Mutating a minibinder against a Tessaracoccus DUF1036 protein

This site on the DUF1036 domain-containing protein from Tessaracoccus poses a mixed chemical problem. Its strands and loops present aromatic and aliphatic side chains beside charged residues and exposed backbone, so a binder has to cover nonpolar surface while leaving polar groups with partners or with access to water.

Target sequence: MTSKPTVAPTATPTPTRSQSQRPDYVRTVPYTMPGTHEFNGRLWFTACEDYSRTQRCRTNIWASQVVLKDGTFEVKTGWAFNNLTYLPFMAREAWAGNPLGHTAAWTAADGRKWRTECDTAATGRGGCRSYTMTTVYRATPKASGGYSFSQSNEWVFNNIVMFTS

Starting binder, 75 residues: EARLRIWRDSEGKLRFSIKKSPDGREELYRLYNKAIRKVFEENMESMTPEEFLEFMRQLKQSFLSQLGDDGELEV

The two are predicted to dock like this:
């Protein structure tokens, strides 16, 4: 059973009003190409929208998630949030007031802990990845049938910021 | 000139039409993203997973056809 932890994305940068022109960017599967995709044996679904002077793509993966509903653990199969990707249509300087665009650690107003790392081997030059501390639920099959459930707090990948080159 | 239309036909099936803009690839992507979001936000709960995937496949093929040789897609 494939399971992706329940994610509650927060901390969205404030959008601006318009975007007058975009660079000619080559989209890639699965994070920046809109539509459904088969990639690495999984089904993906990405949709994008305007955000400030760039685009923000939301990527979902077809997965089973363990959720806690009214004190009861359930396994829910369907589209699960995977990550956001901010396309490279804004320069690094445009992100100066937003910790998603530079290496930082902070606690958001709602108490959720965040961590952003930029310009690493994992992010590549001119990129950032952000993670948030998230409660993750897991289901383990039992020999007797059914599931054993557990939870833990983990750093969960939330988003990528890409900068114009 | 780029246009997006989504409607239900007389049998209740979701249909679409996207026409290529002469002004370029990014406007076509914008319309494609708008179509995807509209289907997801307004129609997902009235579709089975199989219906959704098939509709999305057709929409993607129409989009790719309109990109033609000047589009690039990684699978």
């Amino acid at each position: 059973m494939t399971s992706k932890p329940t994610v509650a994305p927060t901390a969205t940068p404030t959008p601006t009003r318009s975007q007058s022109q975009r660079p000619d960017y080559v989209r890639t599967v699965p994070y920046t190409m809109p539509g459904t995709h088969e990639f690495n044996g999984r089904l993906w679904f990405t949709a994008c929208e305007d955000y400030s002077r760039t685009q923000r793509c939301r990527t979902n993966i077809w997965a089973s998630q363990v959720v806690l509903k009214d004190g009861t653990f359930e396994v829910k199969t369907g589209w699960a949030f995977n990550n956001l990707t901010y396309l490279p249509f804004m320069a690094r300087e445009a992100w100066a007031g937003n910790p998603l665009g530079h290496t930082a650690a902070w606690t958001a107003a709602d108490g959720r802990k965040w961590r952003t790392e930029c310009d690493t081997a994992a992010t590549g030059r001119g990129g950032c990845r952000s993670y948030t501390m998230t409660t993750v639920y897991r289901a383990t099959p039992k020999a007797s049938g059914g599931y054993s459930f557990s939870q833990s707090n983990e750093w969960v990948f939330n988003n990528i910021v890409m900068f114009t080159s | 000139e780029a246009r997006l239309r989504i409607w239900r036909d007389s049998e209740g099936k979701l249909r679409f039409s996207i026409k290529k803009s002469p002004d370029g690839r990014e406007e076509l992507y914008r319309l494609y993203n708008k179509a995807i979001r509209k289907v997801f936000e307004e129609n997902m709960e009235s579709m089975t997973p199989e219906e959704f995937l098939e509709f999305m496949r057709q929409l993607k093929q129409s989009f790719l056809s309109q990109l033609g040789d000047d589009g690039e897609l990684e699978v």

The binder meets the target mainly through two helices. Each variant is made from the parent, meaning the best design so far, and is compared with it. All structures and binding changes here come from a computational prediction of each complex, and none is measured.

1. V75I enlarges the binder's last residue, a loop valine that grazes target Val29 and Phe39. Predicted binding is unchanged. Ile75 rests against target Phe39, but this extra contact at the chain's end seems to add little, and the starting design remains the parent.

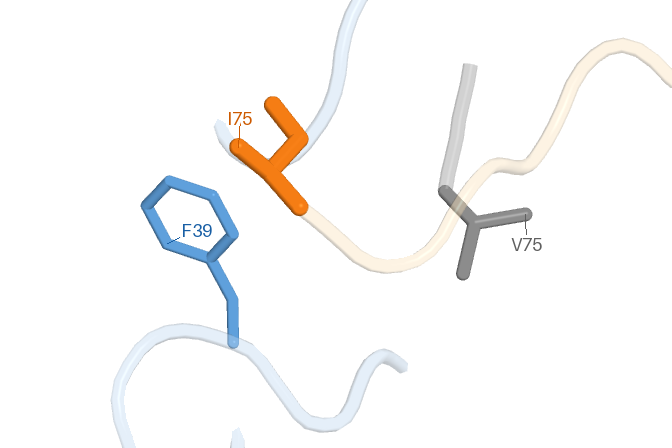
V75I near target Phe39, with the old binder laid onto the new pose; in close-ups the old side chain is gray, the new one orange and target residues blue. The close-ups each come from a single predicted structure, whose polar contacts are dashed; only those that persist from model to model count as bonds in the text.

2. F55Y adds a hydroxyl to a helix 2 ring that has no lasting contact with the target. Computed binding goes up, and this variant becomes the parent. Tyr55 makes no steady contact either. Elsewhere, binder Met44 gains contact with target Trp79, while binder Leu73 leaves target Met33. The effect may be indirect, through the seating of the helices.

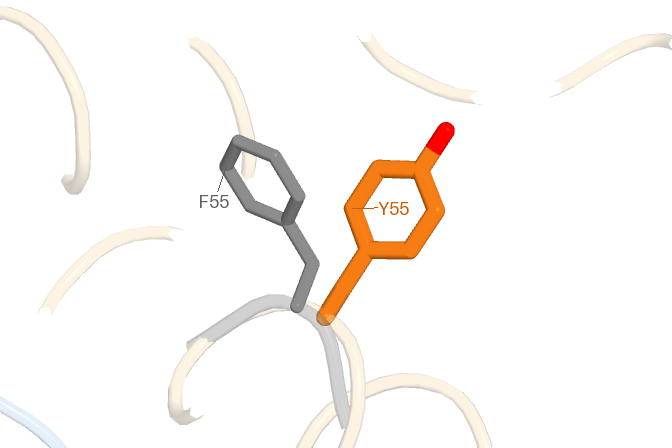
F55Y, with no target residue close enough to be drawn.

3. Y29D and M44K put charges on helix 1, where Tyr29 lies against target Arg27 and Pro34, and Met44 against target Trp79. The variant is predicted to bind far worse. No reliable pose emerges, so there are no new contacts to read. Replacing two packing side chains with charged ones probably costs nonpolar contact, though the loss cannot be assigned to either mutation.

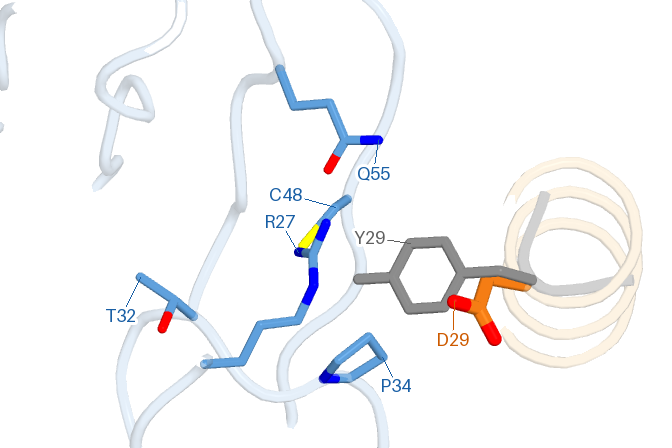
Y29D laid onto the parent's pose, near target Arg27, Pro34 and Cys48.

4. I36V shortens a helix 1 residue that touches target Pro34, Phe45 and Ala47, and E74D shortens a loop residue with no steady partner. Predicted binding stays level, and the parent is kept. Val36 holds Phe45 and Ala47 but loses Pro34, while Asp74 meets target Val26 and Thr28. Binder Asn33 and Arg37 lose their hydrogen bonds to the backbone of target Cys48. New ones join binder Tyr32 to the target Pro34 backbone and binder Asn33 to target Gln55, so gains and losses may cancel.

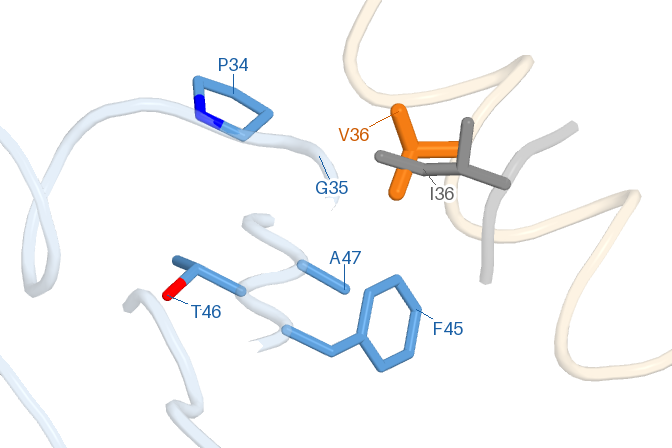
I36V beside target Pro34, Phe45 and Ala47.

5. I36M and M44S alter two helix 1 residues: Ile36, against target Pro34, Phe45 and Ala47, and Met44, against target Trp79. Predicted binding is improved, and both mutations pass into the new parent. Met36 keeps the isoleucine's partners and adds target Gly35. Ser44 only brushes Trp79, and binder Tyr32 no longer packs against target Pro34. A longer, unbranched side chain plausibly fits better between the target's loop and strand, but neither mutation is tested alone.

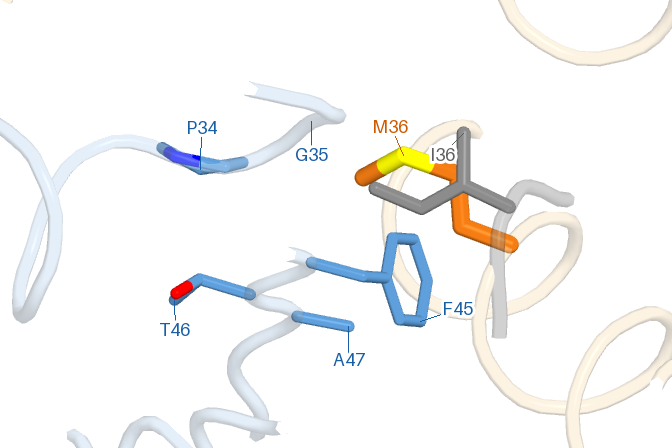
I36M among target Pro34, Gly35, Phe45 and Ala47.

6. N33Q is paired with V75I. Asn33 of helix 1 touches target Pro34 and Cys48 and hydrogen-bonds to the Cys48 backbone, while Val75 in this parent leans on target Arg27. Computed binding holds steady, and neither mutation is kept. The pose shifts: Gln33 retains only Pro34, Ile75 grazes target Met33, and binder Met36 loses target Gly35 and Ala47. The contacts do not explain why these losses are tolerated.

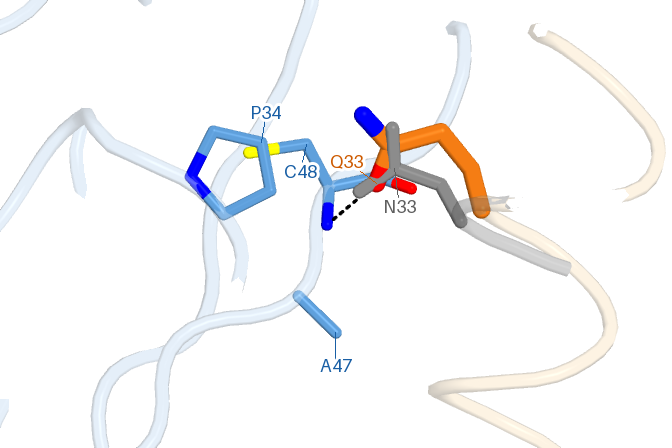
N33Q near target Pro34, Ala47 and Cys48.

7. W7E accompanies N33Q. Trp7, in the binder's first strand, has no steady target contact, whereas Asn33 touches target Pro34 and bonds to the Cys48 backbone. Predicted binding is reduced. Glu7 also finds no partner, Gln33 touches Pro34 and Cys48 without the hydrogen bond, and binder Met36 again loses target Gly35 and Ala47. Since N33Q is tolerated in variant 6, W7E is the likelier cause, perhaps because a charge in place of a large ring unsettles the binder's fold.

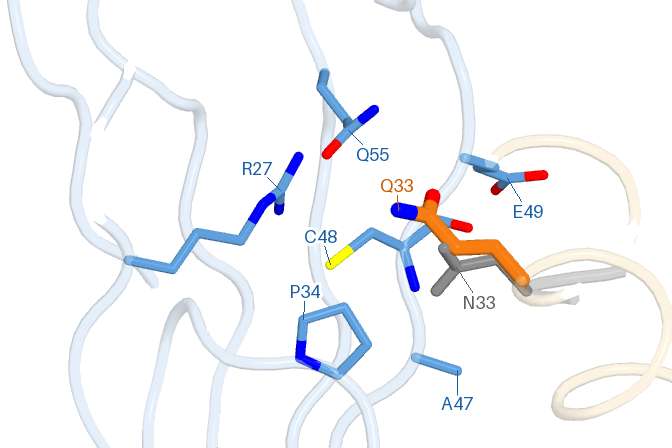
N33Q with target Pro34, Cys48, Glu49 and Gln55 around it.

8. N33M and M36N exchange a polar and a nonpolar residue one turn apart on helix 1. Asn33 bonds to the backbone of target Cys48, and Met36 covers target Pro34, Gly35, Phe45 and Ala47. Computed binding goes down sharply, and the binder cannot be placed with confidence. Methionine cannot replace the amide's hydrogen bond, and asparagine would be costly to bury on a nonpolar patch. Either or both may be responsible.

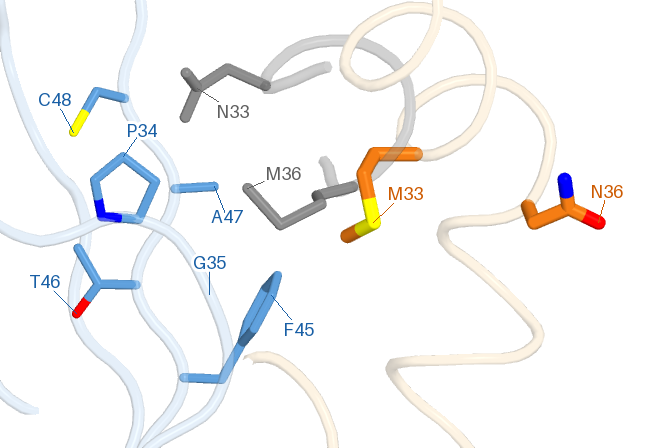
M36N and N33M laid onto the parent's pose, near target Pro34, Phe45, Ala47 and Cys48.

9. R30K changes the helix 1 arginine that forms a salt bridge with target Asp50, and P49Q changes the helix 2 proline resting on target Trp62. The variant is predicted to bind about as well as the parent, which stays. Lys30 preserves the salt bridge, and Gln49 touches target Leu43 as well as Trp62. Each replacement seems able to do its predecessor's job.

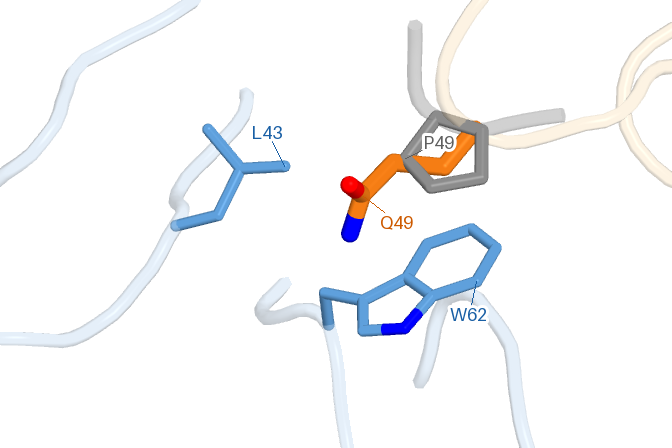
P49Q next to target Leu43 and Trp62.

10. R25M and F40A both fall on helix 1. Arg25 has no steady contact in this parent, while Phe40 sits against target Phe45, Asn60 and Trp79. Predicted binding is greatly reduced, with no dependable model of the complex. Loss of the ring is the more plausible cause, since alanine cannot fill the space beside the target's aromatic residues, although R25M may contribute.

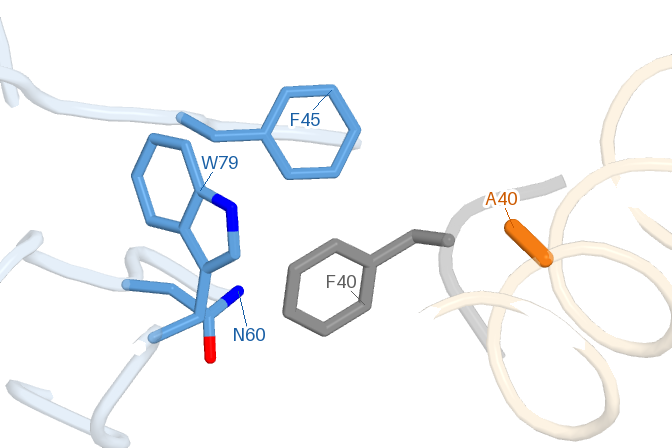
F40A laid onto the parent's pose, facing target Phe45, Asn60 and Trp79.

11. R30N and V75I replace the binder's partners for target Asp50 and Arg27, respectively. Computed binding goes down. Asn30 has no salt bridge and only skims target Gln55, and Ile75 scarcely reaches target Met33, although binder Glu26 gains a salt bridge with target Arg22. V75I is tolerated in earlier variants, as is lysine at position 30, so the missing positive charge is the likely cause.

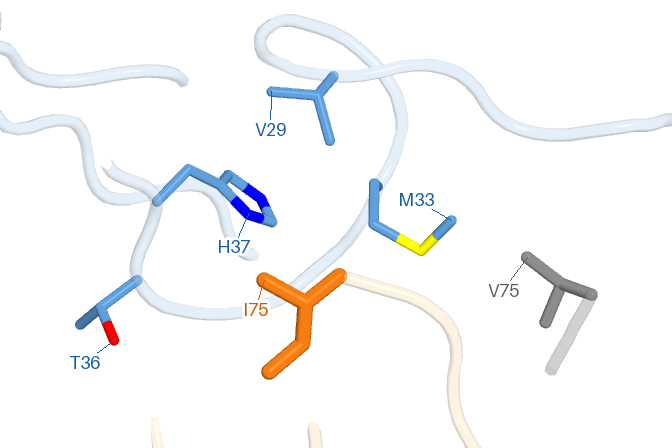
V75I near target Val29, Met33, Thr36 and His37, with the old binder laid onto the new pose.

12. F40Y and M56S introduce a hydroxyl on each helix. Phe40 contacts target Phe45, Asn60 and Trp79, and Met56 contacts target Thr36 and Phe45. The variant is predicted to bind much worse, and its pose is uncertain. Both mutations make the surface around target Phe45 more polar, which may disrupt packing, but this pair does not separate their effects.

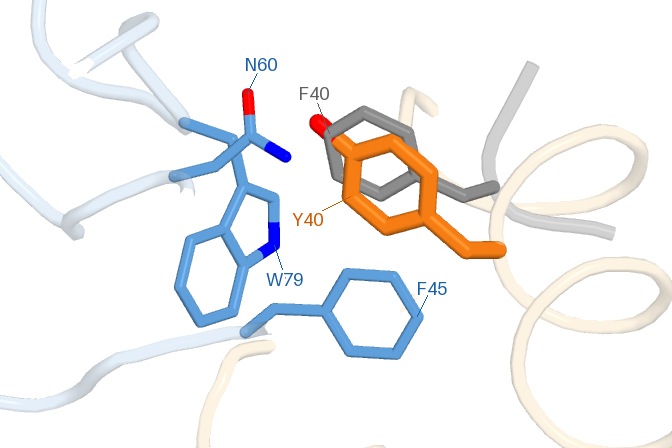
F40Y beside target Phe45, Asn60 and Trp79.

13. E26M removes the charge from a helix 1 residue lying against target Gln21. Predicted binding is unchanged, and the parent stays. Met26 touches the same glutamine, suggesting that this contact does not need a carboxylate.

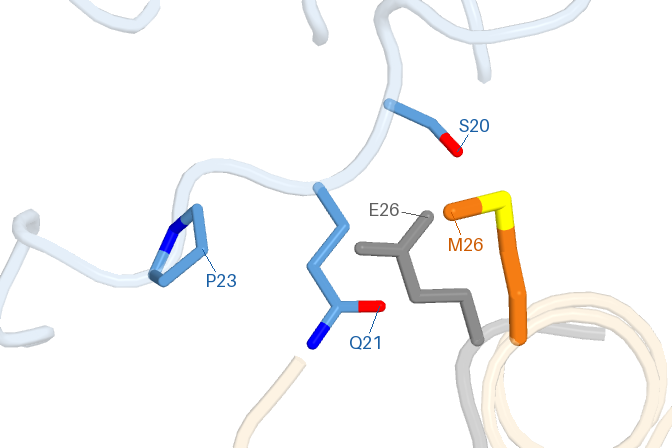
E26M near target Ser20, Gln21 and Pro23.

14. E26A cuts the same glutamate, next to target Gln21, back to a methyl group. Computed binding is about the same, so the mutation is not carried forward. Even Ala26 reaches Gln21. With three dissimilar residues tolerated, neither charge nor length appears to matter much here.

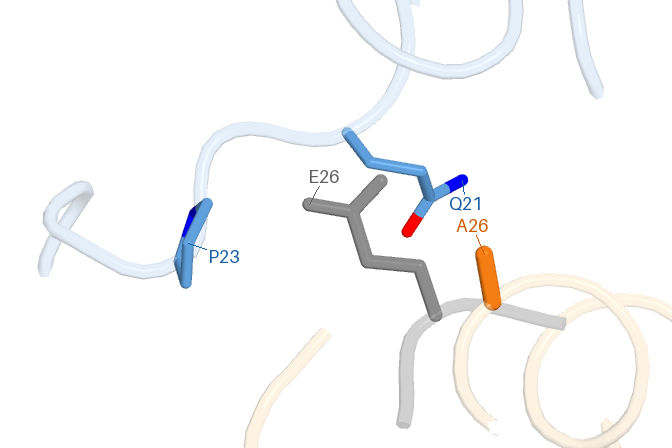
E26A near target Gln21 and Pro23.

15. F40Y, now alone, adds a hydroxyl to the binder ring that meets target Phe45, Asn60 and Trp79. Predicted binding is severely reduced, and no trustworthy pose remains. This mutation is therefore sufficient for a loss like that of variant 12. The ring probably sits in a snug space where a hydroxyl either clashes or is buried without a partner.

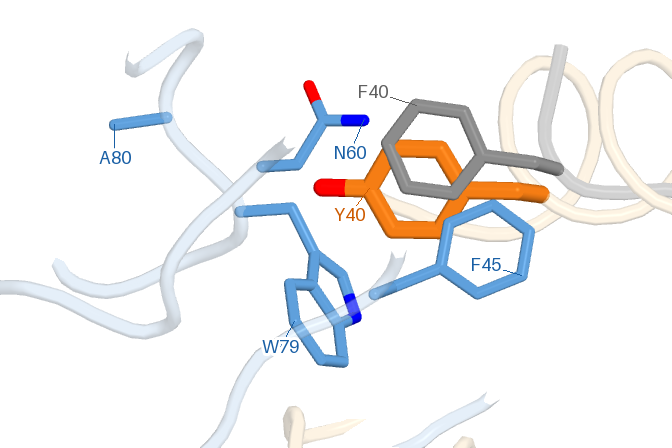
F40Y laid onto the parent's pose, among target Phe45, Asn60, Trp79 and Ala80.

16. M56V replaces the helix 2 methionine that lies on target Thr36 and Phe45. Computed binding goes down steeply, leaving no well-defined complex. Valine is nonpolar too, so hydrophobicity alone seems insufficient. Like the serine of variant 12, it lacks methionine's reach, and its branching near the backbone also suits a helix less well.

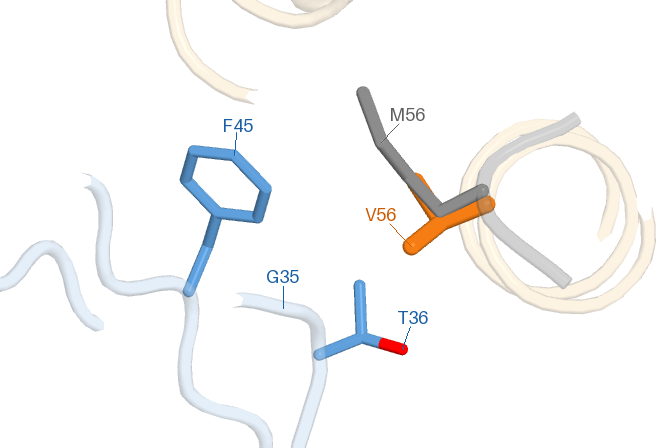
M56V laid onto the parent's pose, near target Gly35, Thr36 and Phe45.

17. N33E and R37P change the two helix 1 residues that hydrogen-bond to the backbone of target Cys48. Asn33 also touches target Pro34, and Arg37 lies along target Ala47 and Glu49. The variant is predicted to bind far worse, with no credible pose. Proline probably distorts the helix, and the pair makes the binder more negative near target Glu49 and Asp50. Their separate shares are unknown.

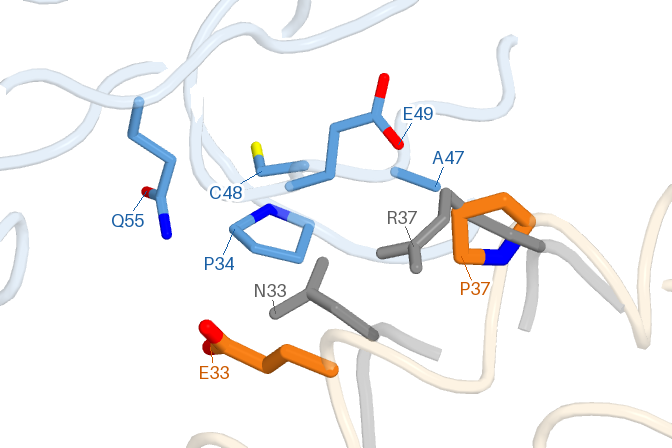
N33E and R37P laid onto the parent's pose, near target Pro34, Ala47, Cys48 and Glu49.

The best design is variant 5, which carries I36M, M44S and F55Y. It is predicted to bind far better than the starting design, and its interface is modelled with confidence.

Final sequence: EARLRIWRDSEGKLRFSIKKSPDGREELYRLYNKAMRKVFEENSESMTPEEFLEYMRQLKQSFLSQLGDDGELEV

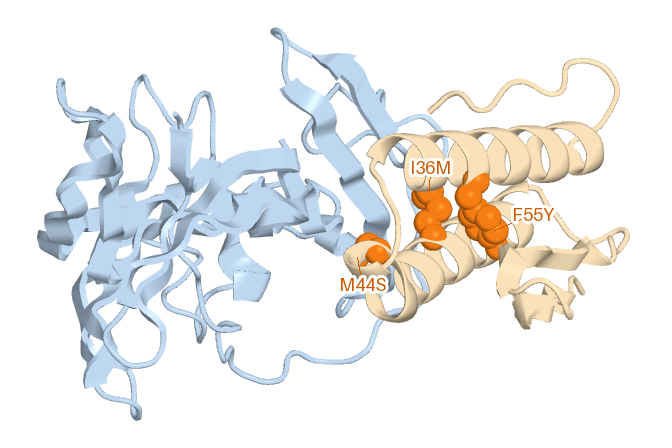
The final complex, with the target pale blue, the binder pale orange and the side chains changed by I36M, M44S and F55Y as orange spheres.

The predictions favor closely fitted nonpolar side chains around target Phe45. Binder position 40 needs phenylalanine, which also meets target Trp79, and position 56 prefers methionine to the shorter residues tried. Position 36 accepts several nonpolar residues, with methionine, alongside Ser44, faring best. Binder Phe52 and Leu53 extend this surface but are untested, and Tyr55 appears to help indirectly.

Around that core, the predictions favor a positive charge at binder position 30, opposite target Asp50. The best design also keeps Tyr29 against target Pro34, and Asn33 and Arg37 bonded to the target Cys48 backbone, though those bonds can be lost without a predicted penalty. Binder positions 26, 49 and 75 allow some variation. The changes to avoid are a hydroxyl on the ring at 40 and a short side chain at 56. Paired mutations also argue against alanine at 40, asparagine at 36, proline at 37, and new charges at 7, 29, 33 or 44.